Single substitutions in a nanobody against a ribonuclease P protein

The nanobody covers a surface of helices, strands and loops on the ribonuclease P protein component from Candidatus Coproplasma, where exposed hydrophobic side chains lie among lysines and arginine. All structures and changes in binding described here are computed, and none has been checked by measurement.

Target sequence: MRYTRLKKNTDFQKLFKRGKRVFSPHITLLYAPSRTQIMGIALSKKHGKAVRRNRIKRVIRAAYDNTVVNLGCCYSVVVMPKADVEITYGMMERELLSCFKRMNAASQKSPD

Starting nanobody sequence: EVQLVESGGGLVQAGGSLRLSCVASGIDVDDEILAWYRQPPGNERDWVATIYRGIIAYADSVKGRFTVSRDNAKNTLYLQMNSLEPEDTATYYCWDFGNPIWGQGTLVTVSS

Computed backbone of the complex, before any changes:
């Protein structure tokens, strides 16, 4: 995989303390600069039972793996999908690319 | 439909304590990435604390004085504020990272 999974409490705390947000119709990304590409998925009981949540994770992981090359910098990211919608690969691929364009643009702001 | 309703604000003397409540519906407080923010009069909204399952992070300005907790049976997020200072005067908001809608907030005024 072109990224590692977000697991460490310290990585979560960095995201919560210093992370920025980017929004799209069916997902929200919380992101912060990182030495490597790191991605986690935040799901809750409102997304369904464990089997349903695992299917959502597989779709998002596959789309992230295929799109992460489009990030200009390494980020630690939490993907937060909306509940009560069908999450599909094509939807995630399109929305991740849109989010990545905005993240790339924000990181290229004038240094002075 | 997700709703977060803040309450418990009021006027308190410096050095005092206050507990804020955020009653949630449409989500479970033990599953979501939830935060407290505050907006001092005439200023931008500042991050205060975030809780996600077993992970809690605090802004440096409140660490050691404020404590985040949850009551899952009441589906309520709490902010216990101790050793209050006039600089803590603000409207306090709870926030669900997965559903980025702000409520009315609850006003805390700390007098010297």
């Amino acid at each position: 995989m072109r990224y590692t999974r977000l697991k460490k409490n310290t990585d979560f705390q960095k995201l919560f303390k210093r992370g920025k947000r980017v929004f799209s119709p069916h997902i929200t990304l919380l992101y912060a600069p990182s030495r490597t590409q790191i991605m986690g998925i935040a799901l809750s009981k409102k997304h369904g039972k464990a089997v349903r949540r695992n299917r959502i994770k597989r779709v998002i992981r596959a789309a992230y793996d295929n799109t992460v090359v489009n990030l200009g910098c390494c980020y630690s990211v939490v993907v937060m999908p909306k509940a009560d919608v069908e999450i599909t690969y094509g939807m995630m691929e399109r929305e991740l690319l849109s989010c990545f364009k905005r993240m790339n643009a924000a990181s290229q702001k004038s240094p002075d | 439909e997700v709703q977060l309703v803040e309450s418990g604000g009021g006027l308190v003397q410096a050095g005092g304590s206050l507990r804020l409540s955020c009653v949630a519906s449409g989500i479970d407080v033990d599953d979501e990435i939830l935060a407290w923010y505050r907006q001092p009069p005439g200023n931008e909204r500042d991050w205060v604390a975030t809780i996600y399952r077993g992970i809690i992070a605090y802004a440096d300005s409140v660490k050691g004085r404020f404590t985040v907790s949850r009551d899952n049976a009441k589906n309520t997020l709490y902010l216990q504020m101790n050793s209050l200072e006039p600089e803590d005067t603000a409207t306090y908001y709870c926030w669900d990272f997965g559903n980025p809608i702000w409520g009315q907030g609850t006003l805390v005024t700390v007098s010297s």

Numbering is sequential along each chain and follows no antibody scheme. Each trial makes one substitution in the best design so far and is compared with that design.

In trial 1, I55D in CDR2 is predicted to bind far worse. The binder's Ile55 lies against Asn9, Phe12 and Phe16 on a target helix, and the aspartate variant has no reliable pose. A carboxylate is probably a poor partner for these aromatic rings.

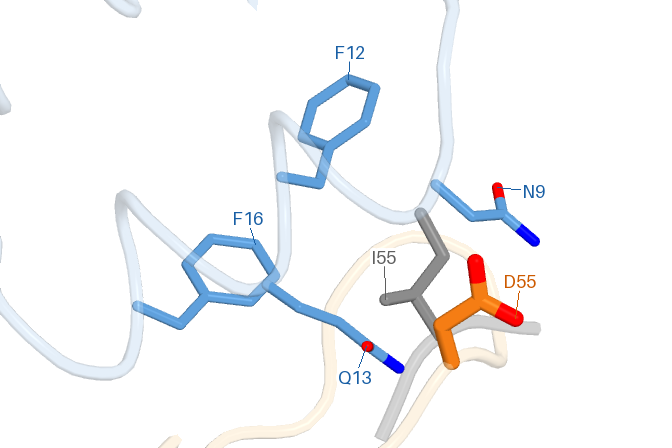
I55D laid onto the earlier pose near target Asn9, Phe12, Gln13 and Phe16, with the old side chain gray, the new one orange and target residues blue. In every panel, a dashed line is a polar contact in that particular model; the text follows the consensus of the predictions, so the two can differ.

Trial 2, I33L in CDR1, gives a large predicted loss. Ile33 rests on the target's Phe16, Ala42 and Met80, whereas leucine yields no dependable model of the complex. The two side chains are equally large and similarly hydrophobic, which suggests that shape matters here.

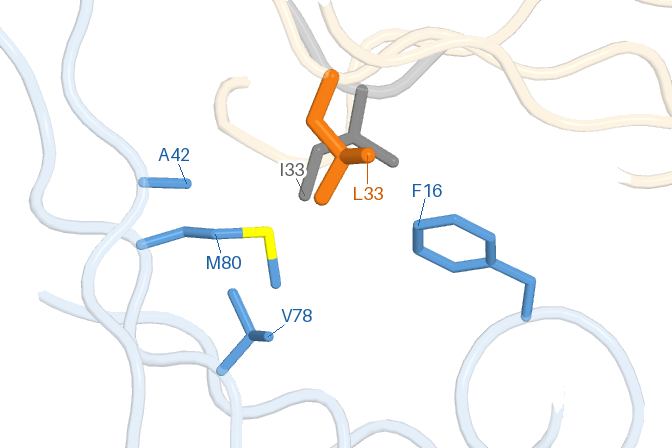
I33L with target Phe16, Ala42, Val78 and Met80.

With I27M in CDR1, trial 3, predicted affinity decreases sharply. Ile27 only grazes the target's Lys46, yet the methionine variant cannot be placed with confidence. The contacts do not explain this, though the isoleucine may support the shape of its loop.

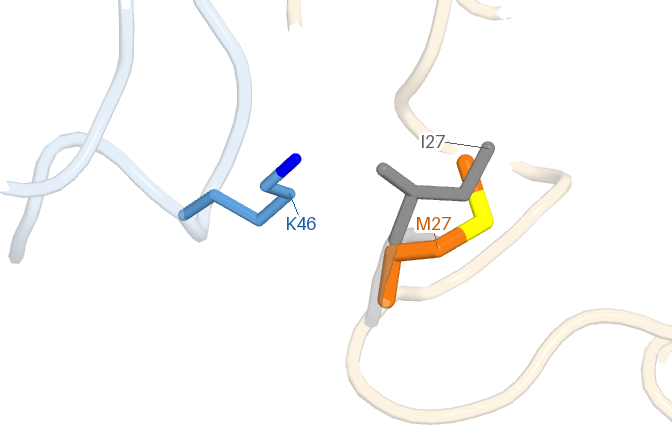
I27M with target Lys46.

Y52N in CDR2, trial 4, is predicted to be very damaging. Tyr52 packs against the target's Phe12 and Phe16, and with asparagine the binding mode becomes uncertain. A small polar amide presumably cannot cover the surface that the ring does.

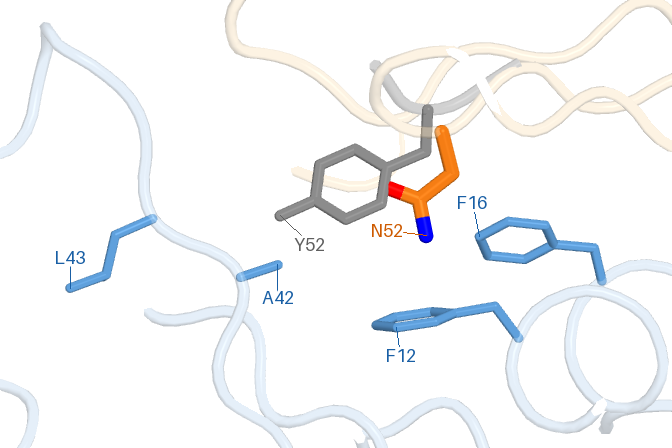
Y52N laid onto the earlier pose near target Phe12, Phe16, Ala42 and Leu43.

Trial 5 introduces F97D in CDR3, with a large predicted loss. Phe97 contacts Arg21, Leu30 and Met80 on the target's strands, and the variant has no credible pose. Aspartate could in principle pair with the arginine, but losing the hydrophobic packing seems to matter more.

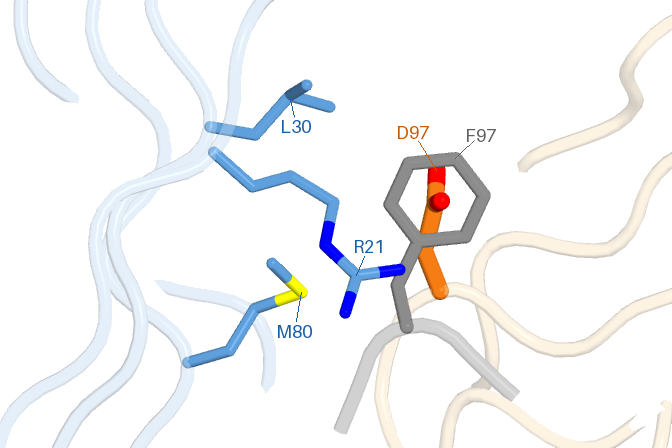
F97D with target Arg21, Leu30 and Met80.

In trial 6, E32D in CDR1 is predicted to bind better. Like the glutamate, Asp32 hydrogen bonds to the target's Ser44, and it adds a salt bridge to Lys46. The shorter side chain appears to position its charge well enough to offset losses elsewhere: the binder's Asp31 releases target Lys45, and its Ile55 leaves target Asn9. E32D is carried forward.

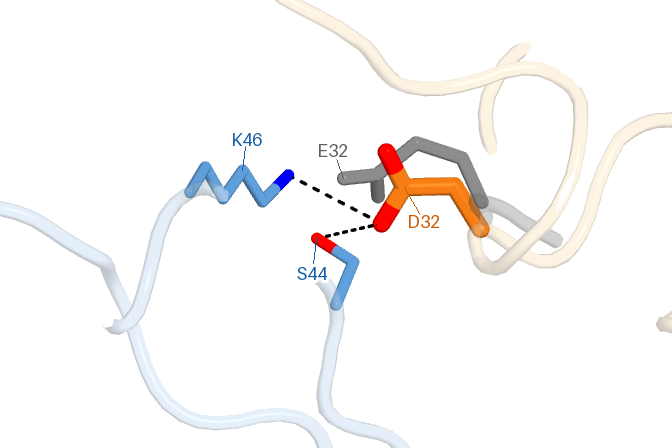
E32D with target Ser44 and Lys46.

Predicted affinity decreases with P100R in CDR3, trial 7. Arg100 keeps the proline's packing on the target's Phe23 and adds hydrogen bonds to Thr28 and the backbone of Ser24 and Ile27. In CDR1, Asp31 regains target Lys45 and the Gly26 backbone bonds to target Lys46, but Asp32 loses its salt bridge. That loss may outweigh the new bonds, and the proline stays.

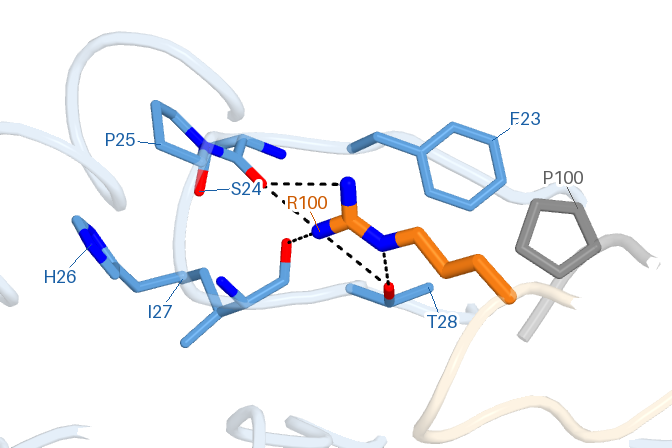
P100R with target Phe23, Ser24, Ile27 and Thr28.

Trial 8, I33Y, is predicted to bind far worse. The isoleucine's packing on target Phe16, Ala42 and Met80 gives way to an unreliable pose. Together with the leucine result, this suggests a closely fitted site that accepts neither different branching nor a bulky ring.

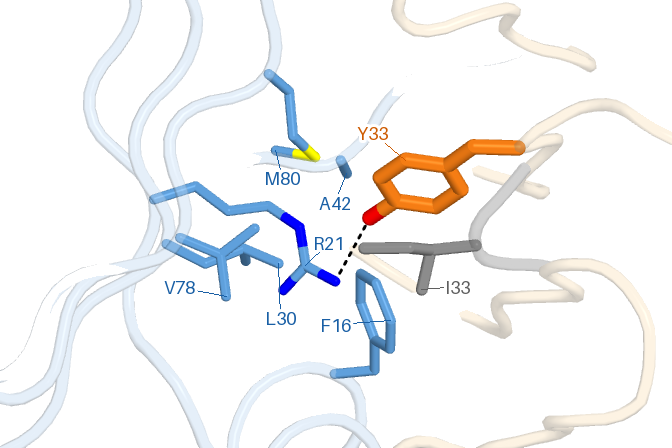
I33Y with target Phe16, Arg21, Leu30, Ala42, Val78 and Met80.

A57E in CDR2, trial 9, brings a large predicted loss. Ala57 sits against the target's Phe16, and no convincing complex emerges with glutamate. A longer, charged side chain probably fits poorly where a methyl group meets the helix, even with the target's Lys17 nearby.

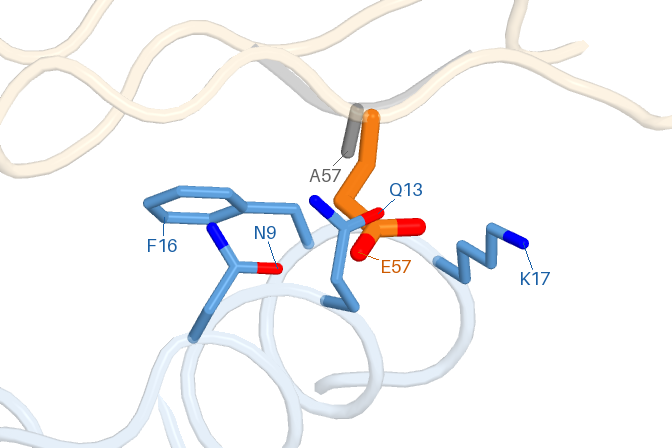
A57E laid onto the earlier pose near target Asn9, Gln13, Phe16 and Lys17.

In trial 10, R53H in CDR2 leaves predicted affinity about the same. Arg53 hydrogen bonds to the backbone of target Leu43, whereas histidine makes no lasting contact. The bond appears to contribute little, but with no gain the arginine is retained.

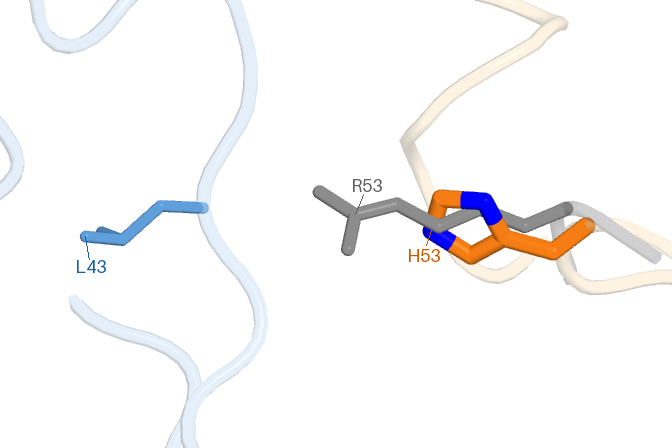
R53H with target Leu43.

Y52F, trial 11, is predicted to bind worse. Phenylalanine packs on the target's Phe12, Phe16 and Ala42, just as the tyrosine does in the best design so far. The milder loss than with asparagine supports a need for the ring. The hydroxyl also seems useful, although the contacts do not show why.

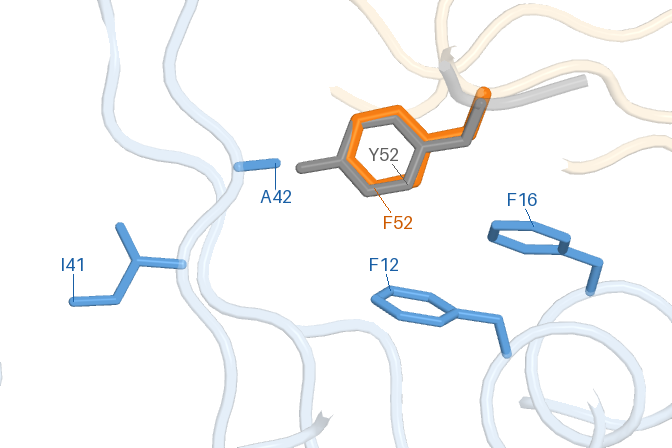
Y52F with target Phe12, Phe16, Ile41 and Ala42.

Trial 12, F97Q, is predicted to be very damaging. Phe97 here lies on the target's Leu30 and Met80, and the glutamine variant lacks a trustworthy pose. Since a neutral amide fares badly as well as aspartate, the likely cause is loss of the hydrophobic ring rather than charge alone.

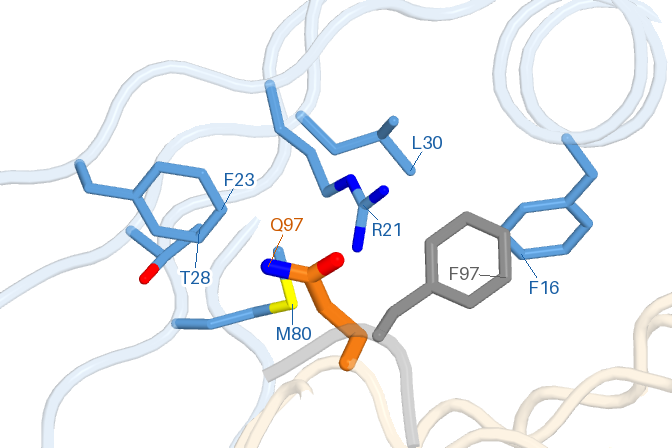
F97Q laid onto the earlier pose near target Phe16, Arg21, Phe23, Thr28, Leu30 and Met80.

With G98R in CDR3, trial 13, predicted affinity increases. Gly98 scarcely reaches the target's Thr28 and Met80, while Arg98 packs on Met80 and hydrogen bonds to the backbone of Ala42 and Pro81. Arginine probably suits even this basic target because it fills unused space and donates bonds to backbone carbonyls. CDR1 contacts also change: Asp31 regains target Lys45, Asp32 loses target Ser44 and Lys46, and Ile33 leaves target Ala42. G98R is carried forward.

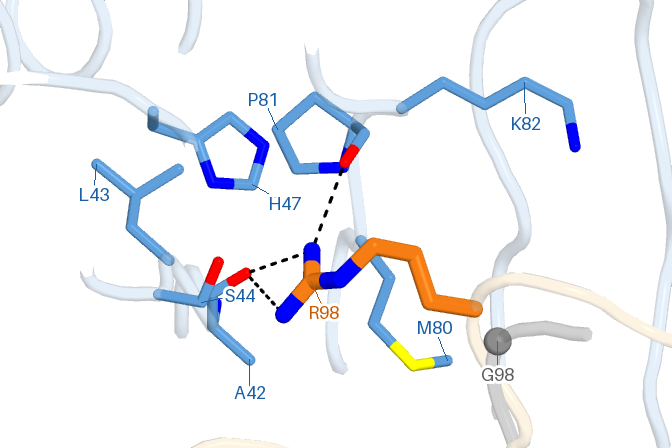
G98R with target Ala42, Met80 and Pro81 among the surrounding residues.

Trial 14 applies R53H to the design containing Arg98, and it is predicted to be tolerated, with essentially no change. The hydrogen bond to the target's Leu43 backbone again disappears with nothing stable in its place, further suggesting that it is dispensable. Arg53 stays.

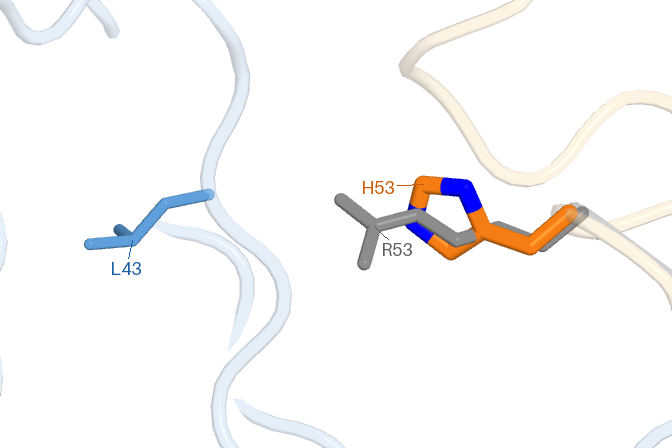
R53H with target Leu43.

For I33S, trial 15, predicted affinity decreases steeply. Ile33 still packs on the target's Phe16, and serine leaves the complex without a well-defined pose. Smaller, larger and equally sized replacements have all fared badly, pointing to the particular hydrophobic shape of isoleucine.

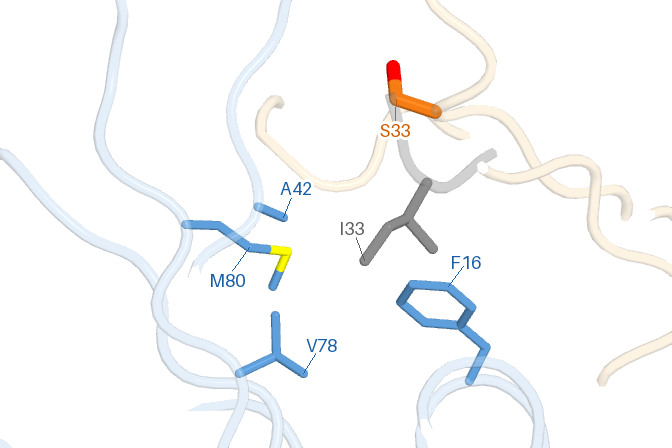
I33S with target Phe16, Ala42, Val78 and Met80.

In trial 16, P100R, now alongside Arg98, is predicted to be advantageous. As before, Arg100 preserves the proline's contact with target Phe23 and bonds to Thr28 and the backbone of Ser24 and Ile27, although it now lies near the like charge of target Lys82. In CDR2, Ile55 gains packing on target Asn9 and Gln13, and Ala57 on Gln13. Only G98R distinguishes this background from that of trial 7. With the Asp32 salt bridge already gone, the new bonds may come at less cost. P100R is carried forward.

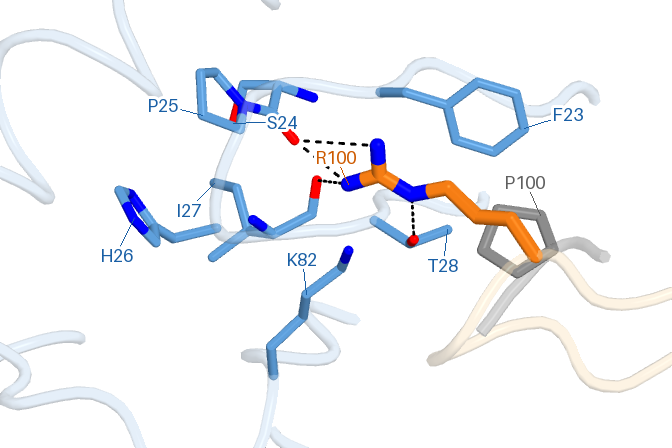
P100R with target Phe23, Ser24, Ile27, Thr28 and Lys82.

Y52R, trial 17, gives a large predicted loss. Arg52 keeps the tyrosine's contacts with target Phe12 and Phe16 but not with Ala42. The binder's Arg53 loses its bond to target Leu43, and Arg100 trades its bonds to target Ile27 and Thr28 for one to the Pro25 backbone. A flexible, charged chain seems to replace the ring poorly and to unsettle the wider interface.

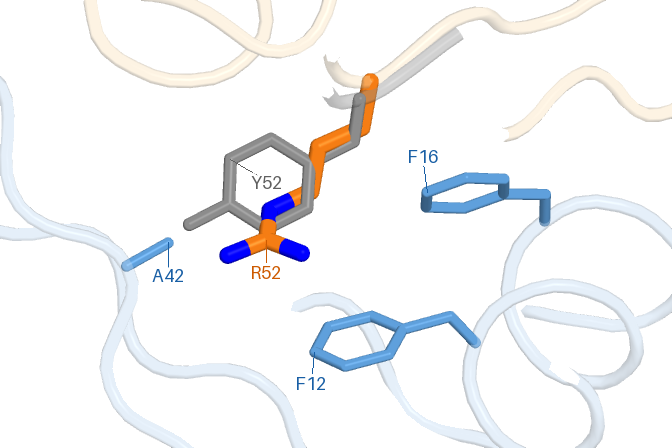
Y52R with target Phe12, Phe16 and Ala42.

The best design overall carries E32D, G98R and P100R. It is predicted to bind far better than the starting nanobody, and its interface is modelled with confidence.

Final nanobody sequence: EVQLVESGGGLVQAGGSLRLSCVASGIDVDDDILAWYRQPPGNERDWVATIYRGIIAYADSVKGRFTVSRDNAKNTLYLQMNSLEPEDTATYYCWDFRNRIWGQGTLVTVSS

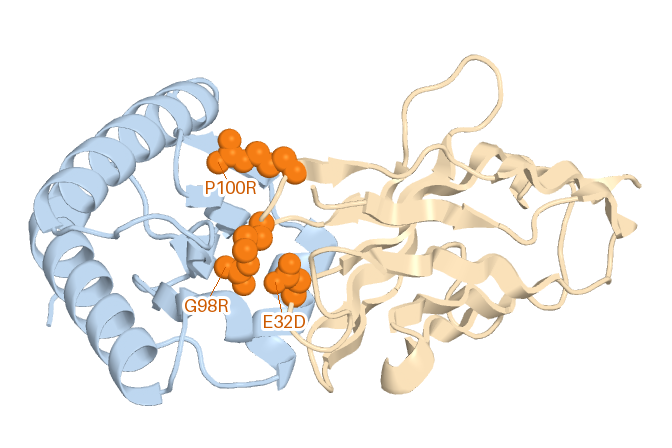
The whole final complex, with the target pale blue, the binder pale orange and side chains that differ from the start as orange spheres.

For this target, the predictions favor close hydrophobic packing on its Phe12, Phe16, Leu30 and Met80. The binder supplies this with isoleucine at 33 and 55, tyrosine at 52, a small alanine at 57 and phenylalanine at 97. Charged or small polar replacements at these positions are best avoided, and even I33L and Y52F bring predicted losses. Ile27 is also worth keeping despite its marginal contact, whereas position 53 accepts either arginine or histidine.

Around this core, the predictions favor arginine at binder position 98, reaching the backbone of target Ala42 and Pro81. Arginine at 100, reaching target Ser24, Ile27 and Thr28, is favored only once Arg98 is present. Acidic groups appear better suited to the target's lysines than to its hydrophobic patch: the binder's Asp30 and Asp60 pair with Lys45 and Lys17, though neither was varied. Aspartate is preferred to glutamate at 32 when introduced, but its salt bridge is absent from the final model, so its continuing value is uncertain.